Mutating a minibinder against a bacterial acyltransferase

The target is a bacterial acyltransferase, or possibly one domain of it: MWRGLFINWLASSPLLVNPVRASLMRLYGIRTTTNGIRPGCYFAGRDVVIGADTFVNYRCFFDGSAPIRIGKKCGIGMEVLFCTSTHIMGSATERAGHVNPQPITVGDGCWIGARSVILPGVTIGDGCVIGAGAVVNKDCAPNGMYAGVPARRVKELPVED

The starting binder has 63 residues: GEEEFQRFMRQLQRLLAAYLEKMRKRGYTPEQLERIRSANQFPLSVLRAGHAEEAAAEAARNN

Here is the predicted structure of the unmutated complex.
Amino acid sequence: MWRGLFINWLASSPLLVNPVRASLMRLYGIRTTTNGIRPGCYFAGRDVVIGADTFVNYRCFFDGSAPIRIGKKCGIGMEVLFCTSTHIMGSATERAGHVNPQPITVGDGCWIGARSVILPGVTIGDGCVIGAGAVVNKDCAPNGMYAGVPARRVKELPVED
Amino acid sequence: GEEEFQRFMRQLQRLLAAYLEKMRKRGYTPEQLERIRSANQFPLSVLRAGHAEEAAAEAARNN
């Protein structure tokens, strides 16, 4: 506990260059080969995988109460929230019922816009673009642009060059 | 253990050195490079101190 909290707190520091930051994240238990994690990111849980050549911009939050998997060659915009925590909806007297964390999966080659929110249980297919500020509450089929609150598919993206 | 930690710390210093060499080739001045080098040493010194505290605490429990 002490070592994990200490490392995660230190790794967020803007004083560290990216490769050193990534190494501290790996010591904490984050599984990744990328060195492209910017300062200010927080990992509340350790069950996070970030694929090769993925870039994670400033101040992203990885809840991690259930697995988070991010594929290769993704661009994660600043202040993106990966929220795996949720509850079974309860009665009118206590809406947040029993805890029910659900995983998040992001495919390869995705571009997730700044300040978007990825909700529990969501799978984003390969090659998706998520607009800045979007709230993604449902799975995203591959090669689509999704935007808005709640996010919806607004454009088909090319699969081949 | 202590050997693993020291190996890890040496790896971090090598990564920092490689990063600074890349920045030098991209035109960073010696002053800019030294600023980056110095900034990285503070979090690493805190990590080293935390390791030393954990090792001391384990030794005390095993007595």
């Amino acid at each position: 506990m002490w070592r994990g909290l200490f490392i995660n707190w230190l790794a967020s520091s803007p004083l560290l260059v990216n490769p050193v930051r990534a190494s501290l994240m790996r010591l904490y238990g984050i599984r990744t080969t990328t060195n492209g994690i910017r300062p200010g990111c927080y990992f509340a849980g350790r069950d996070v995988v970030i694929g090769a050549d993925t870039f994670v911009n400033y101040r992203c939050f990885f809840d991690g109460s259930a697995p988070i998997r991010i594929g290769k060659k993704c661009g994660i915009g600043m202040e993106v929230l990966f929220c795996t925590s949720t509850h079974i909806m309860g009665s009118a007297t206590e809406r947040a019922g029993h805890v029910n964390p659900q995983p998040i999966t992001v495919g390869d080659g995705c571009w997730i816009g700044a300040r978007s929110v990825i909700l529990p249980g969501v799978t984003i297919g390969d090659g998706c673009v998520i607009g800045a500020g979007a709230v993604v509450n449902k799975d995203c089929a591959p090669n689509g642009m999704y935007a808005g609150v709640p996010a919806r598919r607004v454009k088909e993206l090319p699969v081949e060059d | 253990g202590e050997e693993e930690f020291q190996r890890f710390m040496r790896q971090l210093q090598r990564l920092l050195a490689a990063y600074l060499e890349k920045m030098r080739k991209r035109g960073y001045t010696p002053e800019q490079l030294e600023r980056i080098r110095s900034a990285n040493q503070f979090p690493l010194s805190v990590l080293r101190a935390g390791h030393a505290e954990e090792a001391a605490a384990e030794a005390a429990r095993n007595n």

The target's site is mostly hydrophobic. Its helices supply Arg3, Phe6, Leu10, Pro19, Val20, Ser23, Leu24 and Leu27, and a loop supplies Leu15, Leu16 and Val17. Every structure and outcome here is a computed prediction, and none comes from an assay.

Each step mutates the binder and compares it with the reference, the best design so far. The first reference is the starting binder, which has no reliable docked position and so no contacts we can assign.

1. We begin with L12S and Y19M in the first helix and E54W in the second. What is the verdict? Detrimental, by prediction. The variant also lacks a trustworthy pose, so contacts cannot explain the decline.

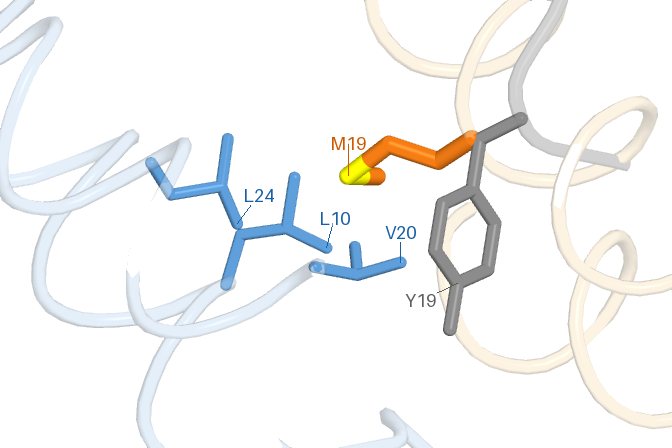
Y19M with target Leu10, Val20 and Leu24; close-ups show the old side chain in gray, the new in orange and target residues in blue. Throughout, dashed lines are the polar contacts of just the one model drawn; some don't hold up in repeat predictions, and the text doesn't count them.

2. I36L, P43Y and E54A all alter the second helix. Do they help or harm? They harm predicted binding. Docking remains uncertain, and we cannot separate the three effects.

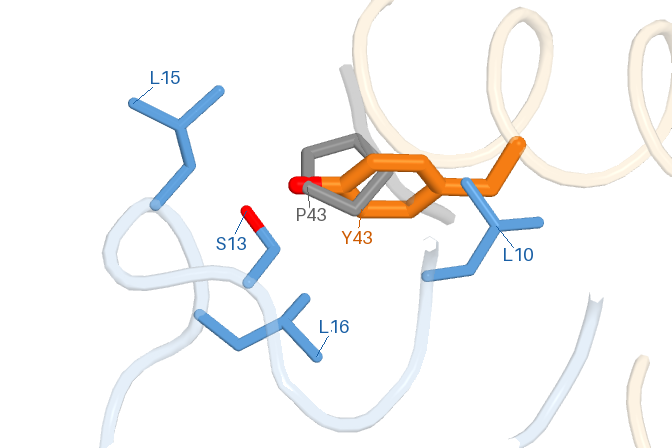
P43Y with target Leu10, Ser13, Leu15 and Leu16.

3. L47I moves a side-chain branch closer to the backbone in the second helix. Is there any penalty? Yes, a predicted one, again without a settled pose. Isoleucine suits helices less well than leucine, which may contribute.

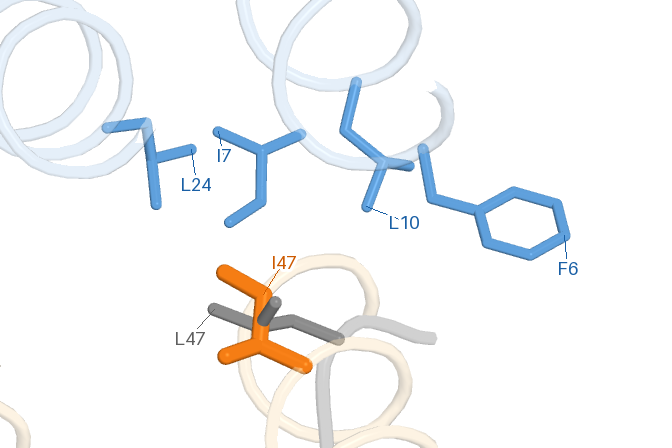
L47I with target Phe6, Ile7, Leu10 and Leu24.

4. L47Y puts an aromatic ring at the same position. Does it leave binding unchanged? No, modelled binding goes down. There are still no dependable contacts to tell us why, and we keep the starting design.

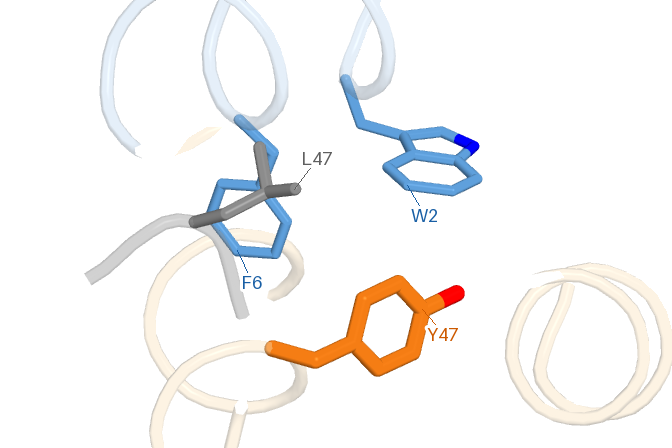
L47Y with target Trp2 and Phe6.

5. P43A replaces a proline within the second helix. Does it affect how the binder binds? It seems to: predicted binding improves greatly. A defined pose appears, with Ala43 resting on target Leu16. Proline lacks the backbone NH that a helical hydrogen bond needs, so alanine probably regularizes the helix while staying small enough to fit. Tyrosine also removed the proline in step 2, alongside other mutations, without such a gain. The P43A design becomes the reference.

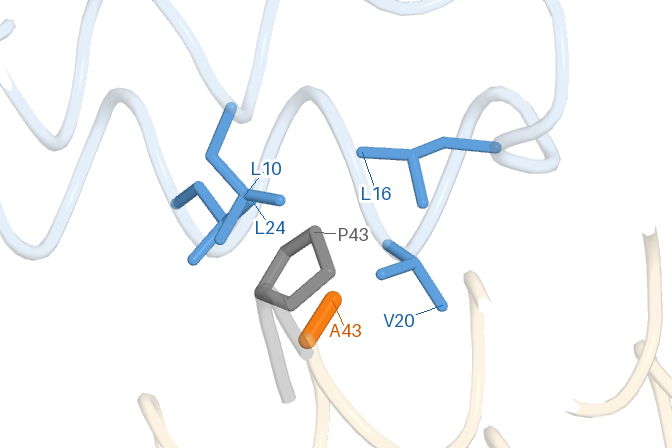
P43A with target Leu10, Leu16, Val20 and Leu24.

6. Now take Y19E, L47F and G50N. In the reference, Tyr19 lies against target Val17, Leu47 meets target Ser23, Leu24 and Leu27, and Gly50 grazes that last leucine. The verdict? Strongly detrimental in the prediction, and the defined pose is lost. Charge beside a valine or crowding near the leucines could be responsible.

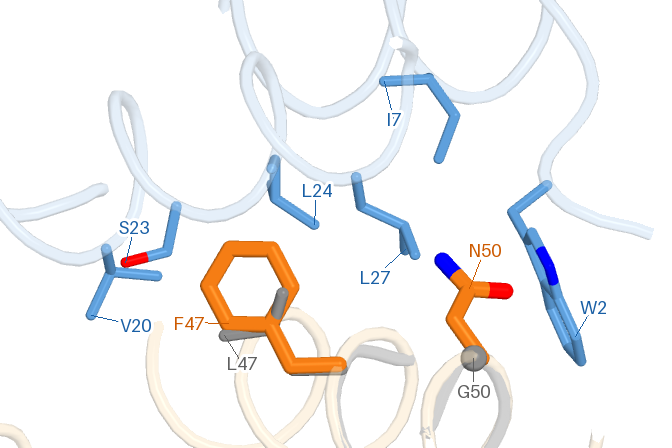
L47F and G50N with target Val20, Ser23, Leu24 and Leu27.

7. A49E changes a second-helix residue with no lasting target contact. Does it help or harm? Neither, really, in the model. Glu49 makes no lasting contact either, which probably explains why the charge is tolerated. We keep Ala49.

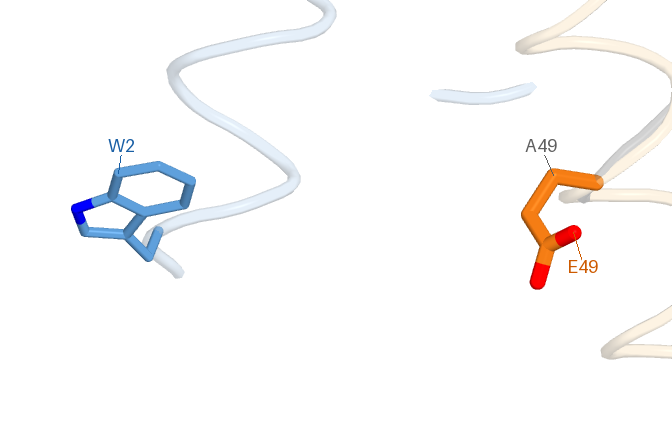
A49E with target Trp2.

8. Consider F8R, A43P and L47F. Phe8, in the first helix, touches target Ser23, Ala43 touches target Leu16, and Leu47 covers target Ser23, Leu24 and Leu27. Any penalty? Yes, a large predicted one, with no reliable pose. Restoring proline is a natural suspect after step 5, though the other two mutations may contribute.

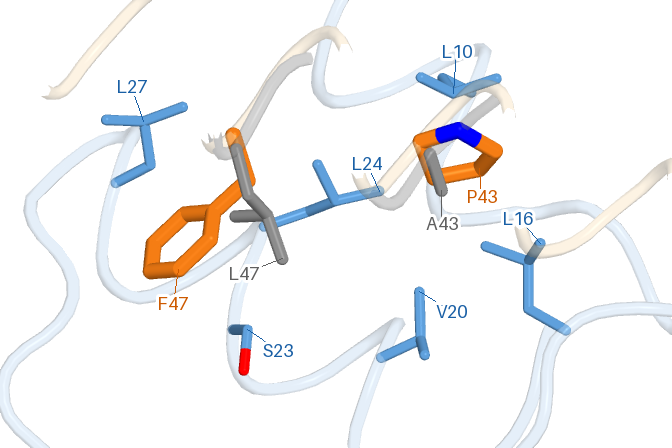
A43P and L47F with target Leu16, Ser23, Leu24 and Leu27.

9. F8Y, A43L and L47Y enlarge those same three contact residues. Is binding unchanged? No, computed binding falls sharply, and the pose shifts. Tyr8 hydrogen-bonds to target Ser23, including its backbone, and touches target Leu27. Leu43 reaches target Leu10, Leu15 and Leu16, while Tyr47 meets target Phe6, Leu10, Leu24 and Leu27. Binder Tyr19 gains target Pro19, but binder Leu12 and Leu15 lose it, and binder Phe42 loses target Phe6. The added bulk seems to buy local contacts at the cost of the overall fit.

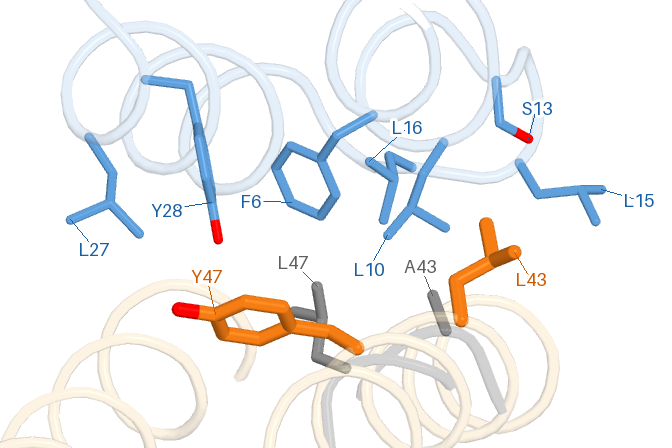
L47Y and A43L with target Phe6, Leu10, Leu15, Leu16 and Leu27.

10. Next come A39L, F42M and L47G. Ala39 sits against target Leu15, Phe42 against target Phe6 and Leu10, and Leu47 against target Ser23, Leu24 and Leu27. Do they affect binding? They seem to: predicted binding weakens greatly and docking becomes uncertain. Losing an aromatic ring and a whole leucine side chain plausibly strips away hydrophobic packing, while Leu39 may be too large.

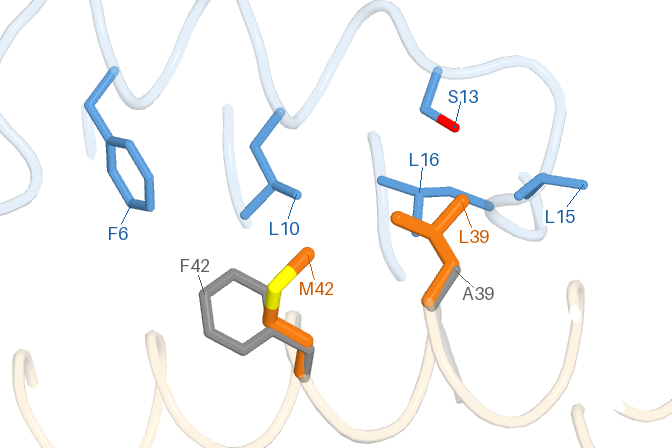
A39L and F42M with target Phe6, Leu10 and Leu15.

11. A43M, V46L and L47I keep the second helix's face hydrophobic. Ala43 contacts target Leu16, Val46 contacts target Leu10 and Leu24, and Leu47 contacts target Ser23, Leu24 and Leu27. The verdict? Heavily detrimental, as modelled. In a shifted pose, Met43 spreads over target Leu10, Ser13, Leu15 and Leu16. Leu46 keeps only target Leu10, and Ile47 meets target Leu10 and Leu24. Binder Phe8 gains target Leu24 and Leu27, and binder Tyr19 replaces Leu12 on target Pro19, but binder Phe42 loses both its partners. Shape apparently matters as well as hydrophobicity.

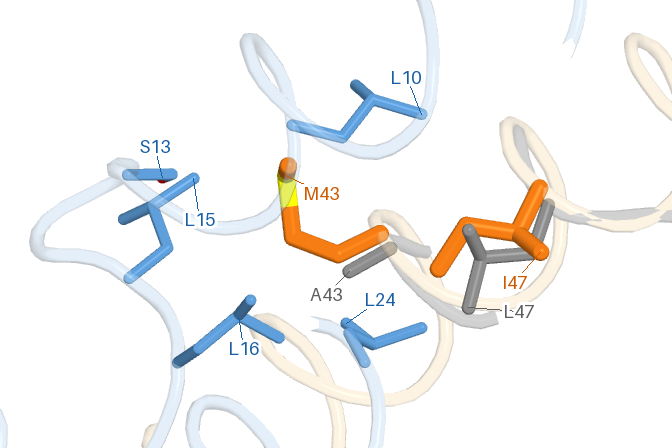
A43M and L47I with target Leu10, Leu15, Leu16 and Leu24.

12. Take I36F, F42N and E53L. Ile36 only brushes target Leu15, Phe42 lies on target Phe6 and Leu10, and Glu53 has no consistent partner. Help or harm? Severe predicted harm, with no dependable pose. A small polar asparagine is probably a poor substitute for a ring on that oily surface, though this step does not isolate it.

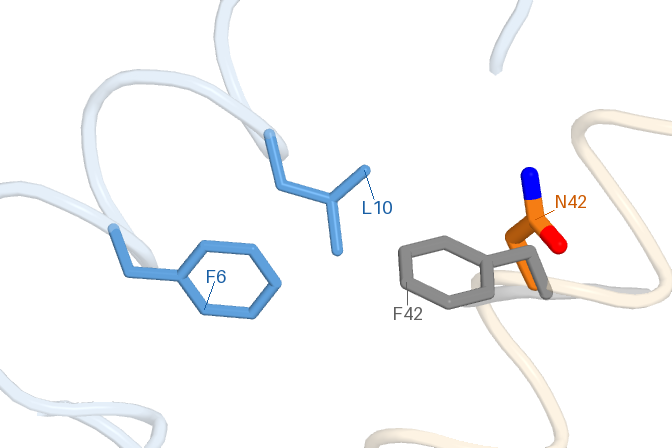
F42N with target Phe6 and Leu10.

13. Now try L12W, N40E and F42V. Leu12 rests on target Pro19, and Phe42 on target Phe6 and Leu10. Asn40 hydrogen-bonds to the backbone of target Leu15 and Val17 and nestles against target Leu16 and Val17. Any penalty? Yes, a heavy one is predicted, and the pose dissolves. Asparagine's amide can both donate and accept hydrogen bonds, whereas charged glutamate only accepts. That may matter, as may the size changes at the other two positions.

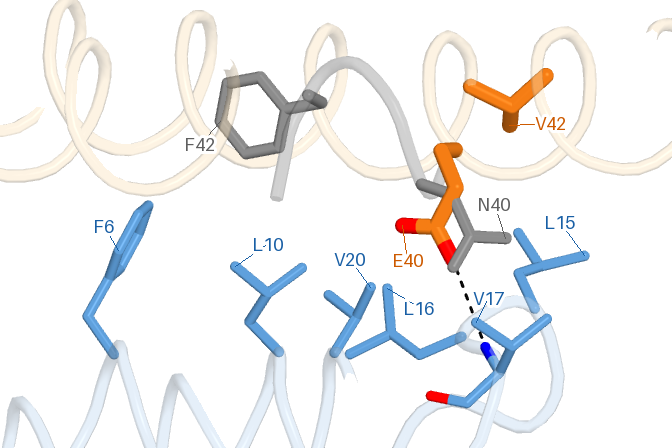
N40E and F42V with target Phe6, Leu10, Leu15, Leu16 and Val17.

14. V46A trims the side chain that contacts target Leu10 and Leu24. Does it leave binding unchanged? No, expected binding drops steeply, and no clear pose survives. Here a single mutation is responsible. Valine's two methyl groups probably fill a space between the target leucines that alanine leaves empty.

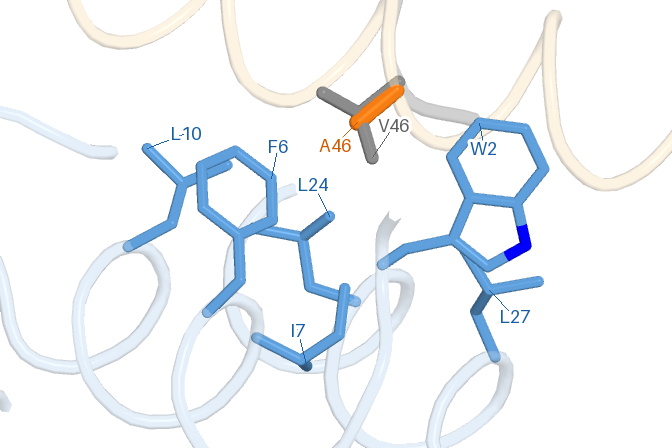
V46A with target Leu10, Leu24 and Leu27.

15. What of Y19Q, G50E and E53A? Tyr19 leans on target Val17, Gly50 skims target Leu27, and Glu53 has no regular contact. Is binding affected? It seems so: it weakens greatly in the prediction, leaving no secure pose. As in step 6, the ring at 19 goes while a polar side chain arrives at 50, and either could be the cause.

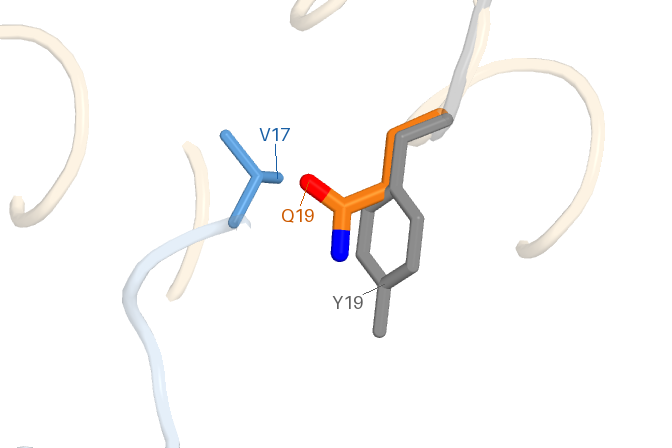
Y19Q with target Val17.

16. F8H, N40V and G50Y alter the residues at target Ser23, the Leu15 to Val17 loop and Leu27, respectively. The verdict? Very detrimental by computation, with docking unresolved. Valine cannot make Asn40's side-chain hydrogen bonds, and tyrosine may not fit where glycine sat.

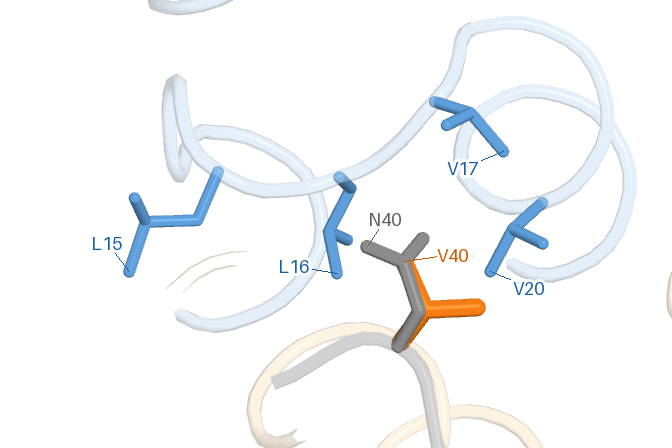
N40V with target Leu15, Leu16, Val17 and Val20.

17. Consider F8V, L16F and L47E. Phe8 meets target Ser23, binder Leu16 just reaches target Val17, and Leu47 spans target Ser23, Leu24 and Leu27. Do they help or harm? They harm predicted binding badly, and the pose is no longer credible. Burying a carboxylate against leucines is a likely cost, though the first-helix mutations may add to it.

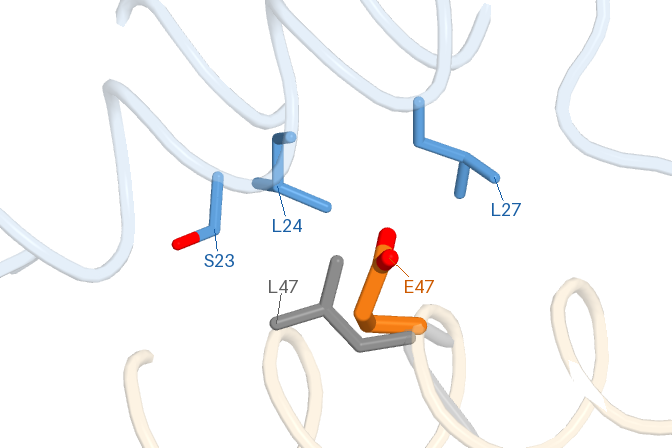
L47E with target Ser23, Leu24 and Leu27.

18. Q41E changes a second-helix residue that has no persistent target contact. Any penalty? None is predicted, and no bonus either. Glu41 also stays clear of the target, presumably leaving its charge in water. We keep Gln41.

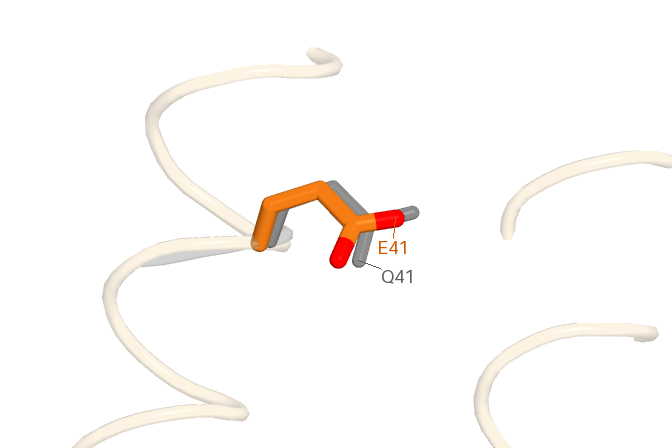
Q41E, with no target residue close enough to be drawn.

19. Take F8L, L16I and A55V. Phe8 contacts target Ser23, binder Leu16 grazes target Val17, and Ala55 has no stable partner. Do they leave binding unchanged? No, predicted binding goes up. Ile16 now sits against target Val20, Leu8 only brushes target Ser23, and Val55 remains out of steady contact. Better packing at 16 is a plausible reason, but no mutation is tested alone. All three are carried forward.

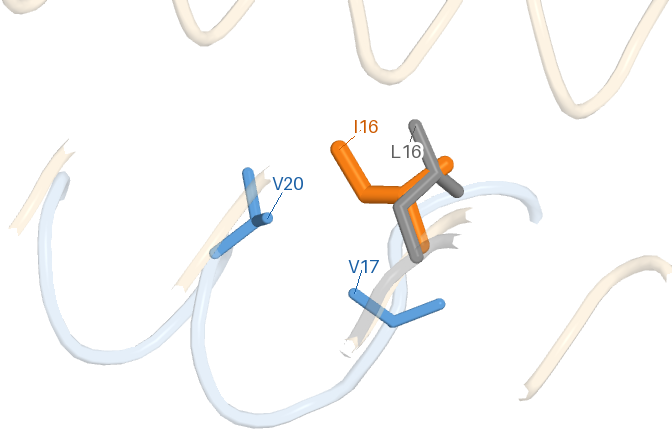
L16I with target Val17 and Val20.

This last reference is the best design overall. It carries F8L, L16I, P43A and A55V, has a confidently modelled interface, and is predicted to bind far better than the start: GEEEFQRLMRQLQRLIAAYLEKMRKRGYTPEQLERIRSANQFALSVLRAGHAEEVAAEAARNN

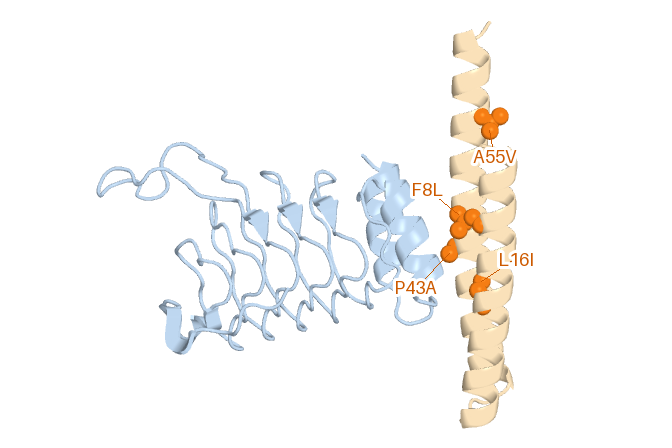
The final complex, with the target in pale blue, the binder in pale orange and side chains that differ from the start as orange spheres.

So what does this target want? The predictions favor a closely fitted hydrophobic face on the binder's second helix. That means small alanines at 39 and 43 against target Leu15 and Leu16, aromatic Phe42 on target Phe6 and Leu10, Val46 between target Leu10 and Leu24, and Leu47 across target Ser23, Leu24 and Leu27. Asn40 supplies a neutral amide for the target loop's backbone. In the final model, Glu53 adds a salt bridge to target Arg3, though its value is not tested separately.

On the first helix, the predictions favor aliphatic Leu12, Leu15 and Ile16 over target Pro19 and Val20, with the ring of Tyr19 on target Val17. Binder positions 41 and 49 tolerate glutamate without predicted gain.

The models argue most directly against proline at 43 and alanine at 46. With less certainty, since those mutations came in groups, they discourage bulk at 43 or 50, replacing Asn40 or Leu47, and putting polar or charged side chains against the hydrophobic patch.